Client: A tyrosine on one strand of my target, a DUF6314 domain-containing protein from Pseudonocardiaceae, has a cluster of side chains from my 67-residue minibinder gathered around it.

The target sequence is: MQYWPVPDLAAYFGGAWRLDREIRTADGDPAGEVTGTATFTEAGGVLVYHEEGELRLGGYTGPVTRTLHYRPAGPGRAAVHFDHGGFFHDLDLRTGHWTADHPCRADFYRGEYCVTGAARWRQEWAVRGPAKDHVIVSRFTR

The starting binder is: ETLEEELEQLTPEQLKQFRREVNHEFGHPLKPEDLEKMTVKEFVEFIELFFGIDAEEEVRRFARRLR

Predicted starting complex, target first:
């Protein structure tokens, strides 16, 4: 796999993206999906991510939104926070690929970013807990 | 004590308030009228999937406060 380096996060991510997200169980069965749009907007030295889409999860179908803040930490690097302020993960996309771990938790929570072209990237998150094991793949194009 | 066991101790009215407070805390990812279209288990699964493991501690805090 050849990755697309991202030394300038704002230059690469800024603007609008189509979002296609799949949520699967650990056995690989479909559990849910989101289709919609995501935007990155520069505001006050922060790259603000906002997604809006249609969520299907279990028996629920309806609109969903989420906001994340990518706080710059140098070329190609950021600290990613939820909009309520909590730290989510660090990020370094200078090579176009990044894996993130949560070392201070008992459960495994692994994330991966893959930038595969000038207008194509994806995330994968493995979510593991007592009553849940899911893989979430989010694909972004424009 | 599991989060499921903690939530089972809440009354139906406390569970309604729980969902409203958690939805507000995480920036209203769902419309208020849609909260009752989910079971409490579905709602918690949604929050944890979309806001990650760190959200679980916040969710427990809200459940305990309402008891």
């Amino acid at each position: 796999m050849q990755y697309w380096p991202v030394p300038d996060l704002a230059a690469y991510f800024g603007g609008a993206w189509r979002l296609d997200r799949e949520i699967r169980t650990a056995d690989g069965d479909p559990a849910g999906e989101v289709t919609g749009t995501a935007t990155f907007t520069e505001a006050g030295g922060v790259l603000v991510y906002h997604e809006e889409g249609e969520l299907r999860l279990g028996g629920y179908t309806g609109p969903v939104t989420r906001t994340l803040h990518y706080r710059p930490a140098g070329p190609g690097r950021a600290a990613v926070h939820f909009d309520h302020g909590g730290f989510f993960h660090d990020l370094d996309l200078r090579t176009g690929h990044w894996t993130a771990d949560h070392p201070c938790r008992a459960d495994f929570y692994r994330g991966e970013y893959c930038v595969t072209g000038a207008a194509r990237w994806r995330q994968e998150w493995a979510v593991r807990g007592p009553a849940k094991d899911h893989v979430i793949v989010s694909r972004f194009t424009r | 004590e599991t989060l499921e066991e903690e939530l089972e101790q809440l009354t139906p009215e406390q569970l309604k308030q729980f969902r409203r407070e958690v939805n507000h805390e995480f920036g209203h990812p769902l419309k208020p009228e849609d909260l009752e279209k989910m079971t409490v288990k579905e709602f918690v699964e949604f929050i944890e999937l979309f806001f990650g493991i760190d959200a679980e501690e916040e969710v427990r805090r809200f459940a305990r406060r309402l008891r």

How do they fit together?

Consultant: All the structures and binding outcomes here come from computation, not measurement. That tyrosine is target Y60, and binder L30, D34, K37 and M38 lie against it. Nearby, binder P29 forms a backbone hydrogen bond with target T65. The binder's fourth helix lays F46, L49, F50 and F51 across the target's strands. Each step makes one substitution in the parent sequence, meaning the best design so far.

Client: Would ordering I53T give me a better binder than I have now?

Consultant: Yes, it is predicted to be better, and it joins the parent sequence. In helix 5, isoleucine only grazes target R105, D107 and Y109, and threonine just brushes C104 and Y109. The benefit may be indirect: binder G52 gains a backbone hydrogen bond to target H102. Binder E56 also escapes the like charge of target D107, although binder E48 now approaches it.

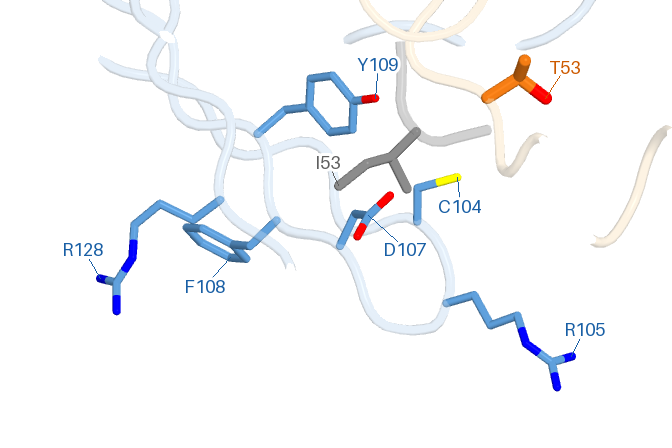
I53T is shown with the old side chain in gray, the new one in orange, and target residues including R105, D107 and Y109 in blue. These views use one predicted model apiece and draw its polar contacts as dashes; the discussion ignores those that don't recur across predictions.

Client: How would you characterise the effect of P29Y on binding?

Consultant: Strongly unfavourable: predicted binding suffers badly. This loop proline pairs its backbone with that of target T65, whereas the tyrosine variant has no reliable placement. Proline's ring restricts the backbone, so it may hold the loop in the shape that pairing needs.

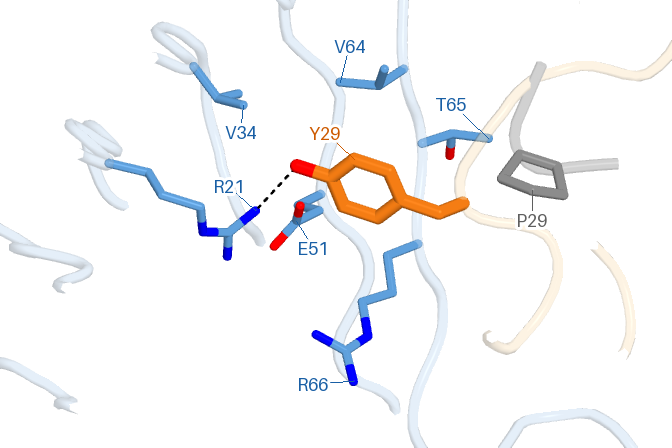
P29Y is shown with target residues including V64, T65 and R66.

Client: Does R19L make the association less stable?

Consultant: Yes, the modelled association becomes far less stable, with no dependable docked arrangement. Binder R19, in helix 2, has no consistent contact with the target, so the contacts do not explain this. Its charge may help the binder's own fold.

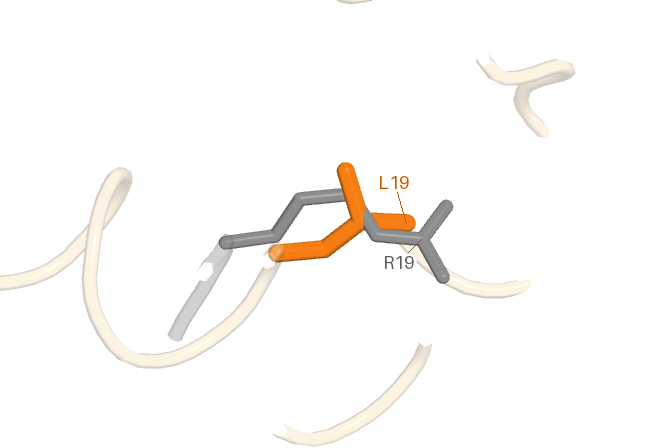
R19L is shown with no target residue near enough to draw.

Client: Say we engineer E42Q into the binder. Gain, loss or no real change?

Consultant: A large predicted loss. In the parent sequence, this helix 4 glutamate hydrogen-bonds to the backbone of target G59, while glutamine merely skims L57, G58 and Y60. Binder L30 also loses its packing on target Y60, and binder D34 its hydrogen bond there. The charged group may be a better anchor, steadying this whole corner.

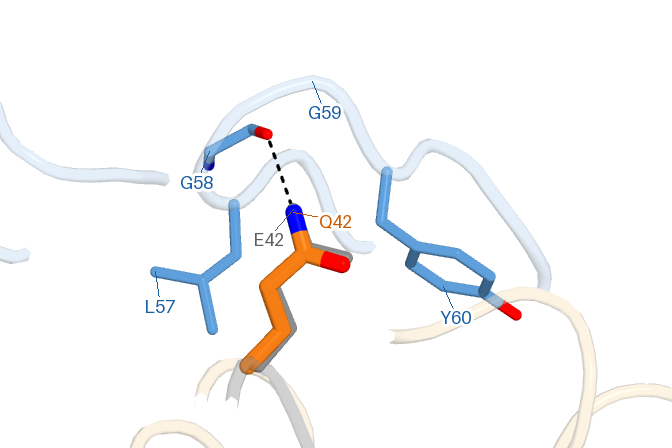
E42Q is shown beside target L57, G58, G59 and Y60.

Client: Before I put F46P on the order sheet, does it hurt binding?

Consultant: Yes, binding is expected to suffer severely. The phenylalanine rests on a hydrophobic patch of target L55, L57 and V64, and with proline no convincing complex emerges. Proline removes the aromatic ring and lacks a backbone hydrogen-bond donor, so it probably disturbs helix 4 as well.

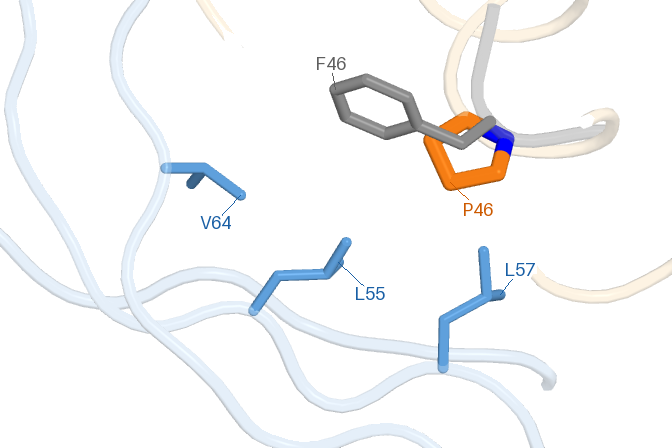
F46P is shown with target L55, L57 and V64.

Client: Does G52W compromise binding relative to the parent sequence?

Consultant: No, it roughly matches it in the predictions, so glycine stays. Tryptophan keeps this loop's backbone hydrogen bond to target H102 and adds packing against R66, F82, F88, Y109 and W125. Binder E48, however, loses a backbone hydrogen bond to target Y109. There is apparently room for a large ring, but the cost of fitting it may cancel the benefit.

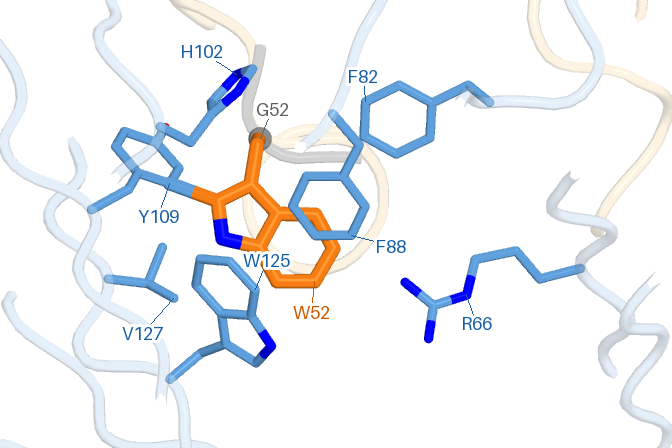
G52W is shown among target residues including F82, F88, H102 and W125.

Client: Would F26N give me a better binder?

Consultant: No, the prediction is a worse one. The helix 2 phenylalanine lies against target H84, which asparagine hardly reaches. Binder L49 picks up target V127, but binder G52 loses its bond to target H102. A broad ring likely covers the histidine better than a short amide can.

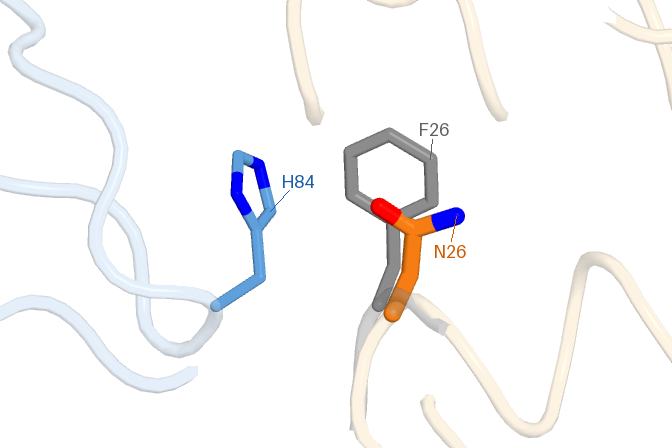
F26N is shown next to target H84.

Client: What is the effect of L30A on binding?

Consultant: Very unfavourable: computed binding falls sharply. The loop leucine nestles against target Y60 and V64, and the alanine variant cannot be placed with confidence. A methyl group is probably too short to span those side chains.

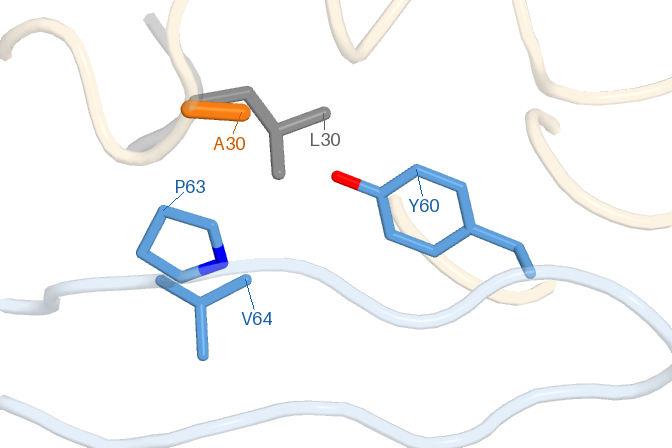
L30A is shown with target Y60, P63 and V64.

Client: Does P29V destabilise the association?

Consultant: Yes, it is predicted to be much less stable. Where proline supports the backbone bond to target T65, valine gives no trustworthy bound structure. Since compact valine fares as badly as tyrosine, losing proline's constraint seems a likelier cause than bulk alone.

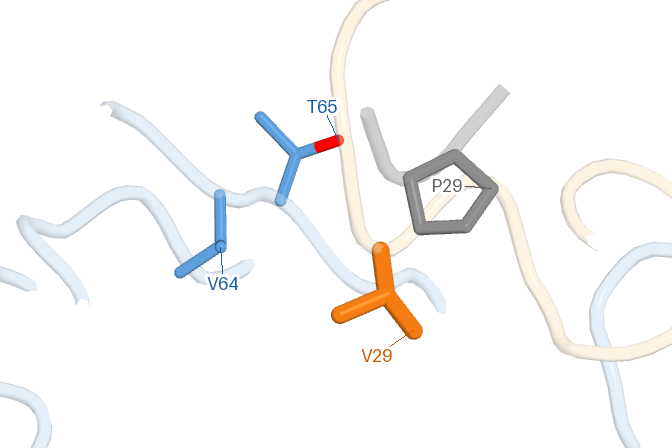
P29V is shown beside target V64 and T65.

Client: Say we build in L49R. Gain, loss or no real change?

Consultant: A heavy loss in predicted binding. This helix 4 leucine sits against target H134 and I136, and the arginine variant finds no well-defined binding position. Burying a charge on that largely nonpolar surface would plausibly be costly.

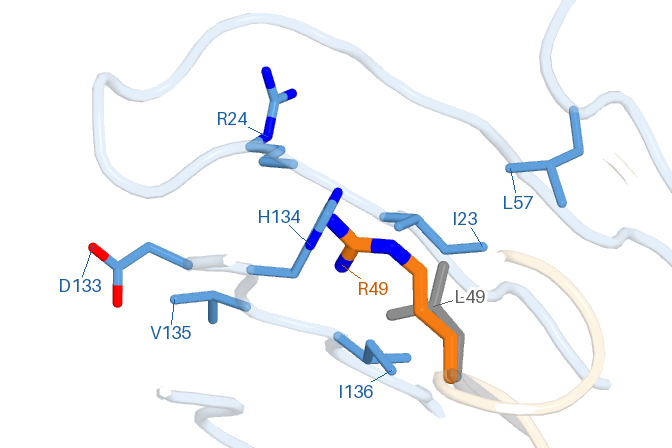
L49R is shown with the variant laid onto the earlier design's pose, near target I23, L57, H134 and I136.

Client: Before I order F46H, does it hurt binding?

Consultant: Yes, modelled binding suffers greatly, and the complex is again uncertain. Histidine keeps a ring, but is smaller and more polar than phenylalanine. Together with the proline result, this suggests that target L55, L57 and V64 need a substantial hydrophobic partner.

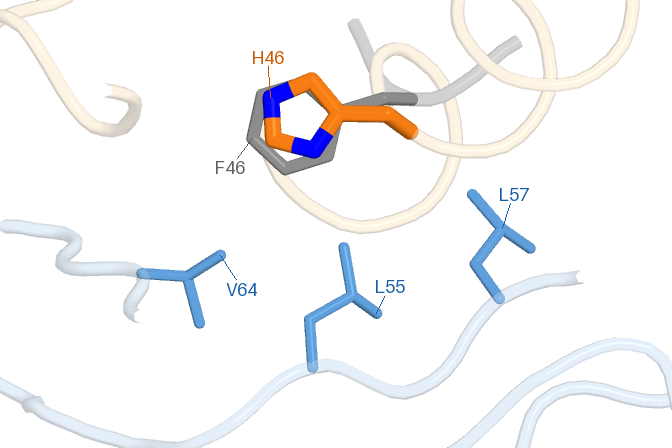
F46H is shown with target L55, L57 and V64.

Client: Does M38A compromise binding relative to the parent sequence?

Consultant: Yes, it is predicted to. Both residues touch target Y60 from this loop, but with alanine, binder D34 loses its hydrogen bond to that tyrosine. Binder E48 also stops packing on target K132 and leaves the like charge of D107. Methionine's length may help organise its neighbours around the ring.

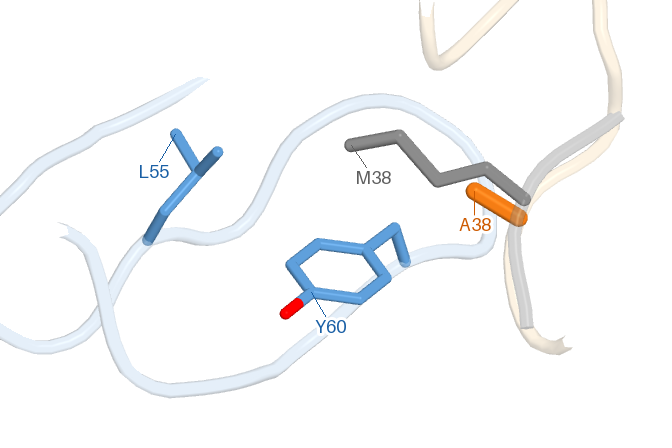
M38A is shown with target L55 and Y60.

Client: Would ordering D54I give me a better binder?

Consultant: No, it is expected to be worse. The helix 5 aspartate lies against target R105 and forms a salt bridge, while isoleucine meets target F82 instead. Binder E45 loses its hydrogen bond to target H134, and binder E48 its packing on target K132. The new hydrophobic contact apparently cannot repay those losses.

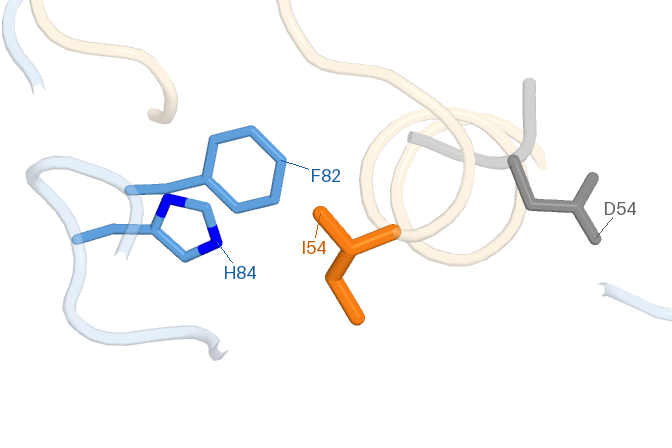
D54I is shown with the old binder laid onto the new pose, near target F82 and H84.

Client: How would you characterise the effect of L49I?

Consultant: Favourable: predicted binding improves, and the substitution joins I53T in the parent sequence. Isoleucine keeps target H134 and I136, reaches I23 and gains a backbone hydrogen bond to Y109. Binder E45 now leans on target H134, and binder F50 on target V64, though binder E48 gives up its packing and salt bridge with target K132. Branching nearer the backbone seems to fit this surface better while preserving the hydrophobicity that arginine lacks.

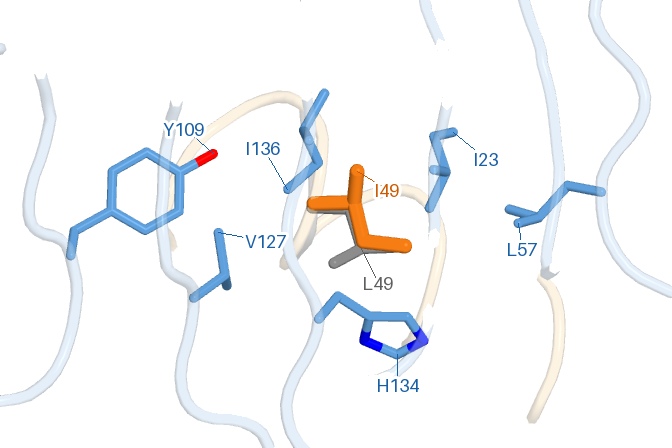
L49I is shown among target residues including I23, Y109, H134 and I136.

Client: Does D54E make the association less stable?

Consultant: No, the computed association becomes more stable, so this substitution is carried forward. In the current parent sequence, aspartate scarcely reaches target R105, whereas glutamate forms a salt bridge with it. Binder T53 also gains a backbone hydrogen bond to target D107. Alongside D54I, this suggests that the position benefits from negative charge, and that an extra methylene improves its reach.

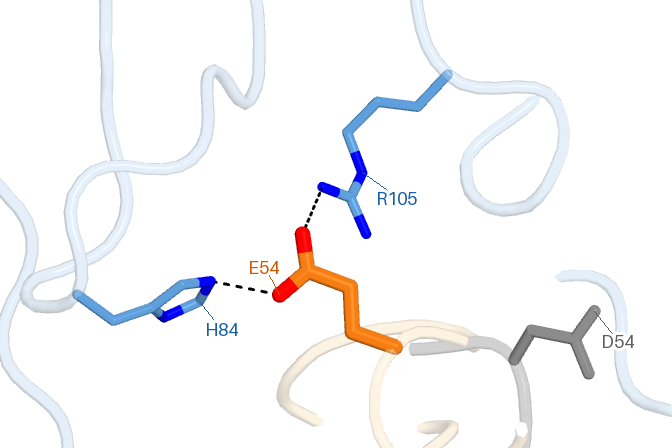
D54E is shown with the old binder laid onto the new pose, near target H84 and R105.

Client: Say we introduce E48N. Gain, loss or no real change?

Consultant: No real change is predicted, and the parent sequence keeps glutamate. Either residue rests on target P130 from helix 4, and asparagine adds a hydrogen bond to the backbone of target R128. Such a bond may simply replace one to water, bringing little net benefit.

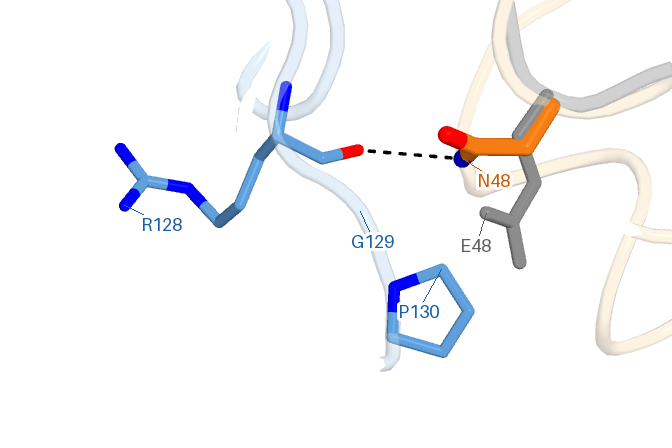
E48N is shown beside target R128, G129 and P130.

Client: Before I order P29Y in this updated parent sequence, does it hurt binding?

Consultant: Yes, predicted binding suffers greatly, so proline stays. In this step the tyrosine variant can be placed, keeping the backbone bond to target T65 and leaning on R66. But binder F50 loses its backbone bond to that arginine, binder F51 its packing on it, and binder F46 its contact with target V64. New contacts from binder E45 to target L57 and binder E57 to target R105 do not compensate. A loop without proline may unsettle the neighbouring helix's fit.

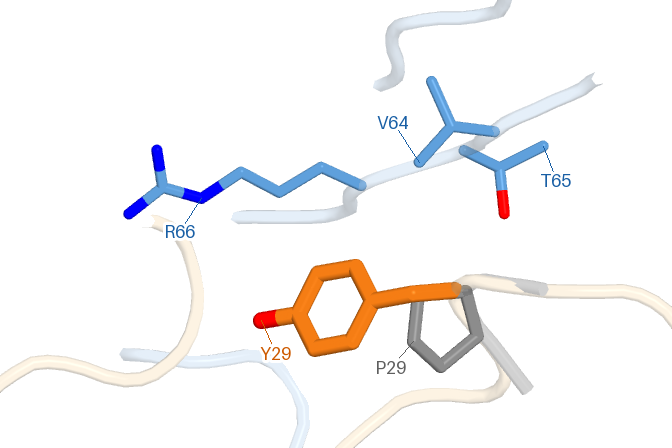
P29Y is shown with target V64, T65 and R66.

Client: Which design comes out best overall?

Consultant: The one carrying I53T, L49I and D54E. It is predicted to bind far better than the start, with a confidently modelled interface.

Its sequence is: ETLEEELEQLTPEQLKQFRREVNHEFGHPLKPEDLEKMTVKEFVEFIEIFFGTEAEEEVRRFARRLR

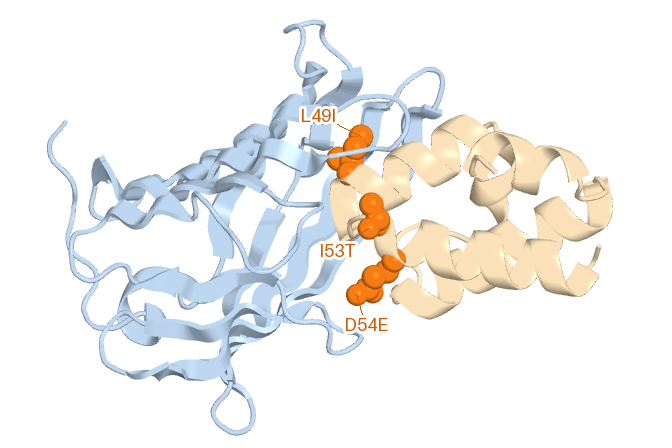
The final complex is shown with the target in pale blue, the binder in pale orange, and the side chains from L49I, I53T and D54E as orange spheres.

Client: So what does this target want from a binder?

Consultant: The predictions favour a hydrophobic face on helix 4, with phenylalanine at binder position 46 against target L55, L57 and V64, and isoleucine at 49 against target I23, L57, H134 and I136. Binder F50 and F51 complete that face, though no step tests them. Around target Y60, they favour the long nonpolar side chains of binder L30 and M38, with binder E42 bonding to the backbone of target G59. Binder P29 suits the pairing with target T65, and binder F26 suits target H84. On helix 5, the preference is polar: binder T53 beside target D107, and binder E54 reaching target R105.

They disfavour polarity, charge or proline in the hydrophobic face, smaller side chains at binder positions 26, 30 and 38, replacing binder P29, and removing the charge at 42 or 54. Binder R19 is worth keeping despite having no steady target contact. Extra contacts alone, as at binder positions 48 and 52, do not guarantee better predicted binding.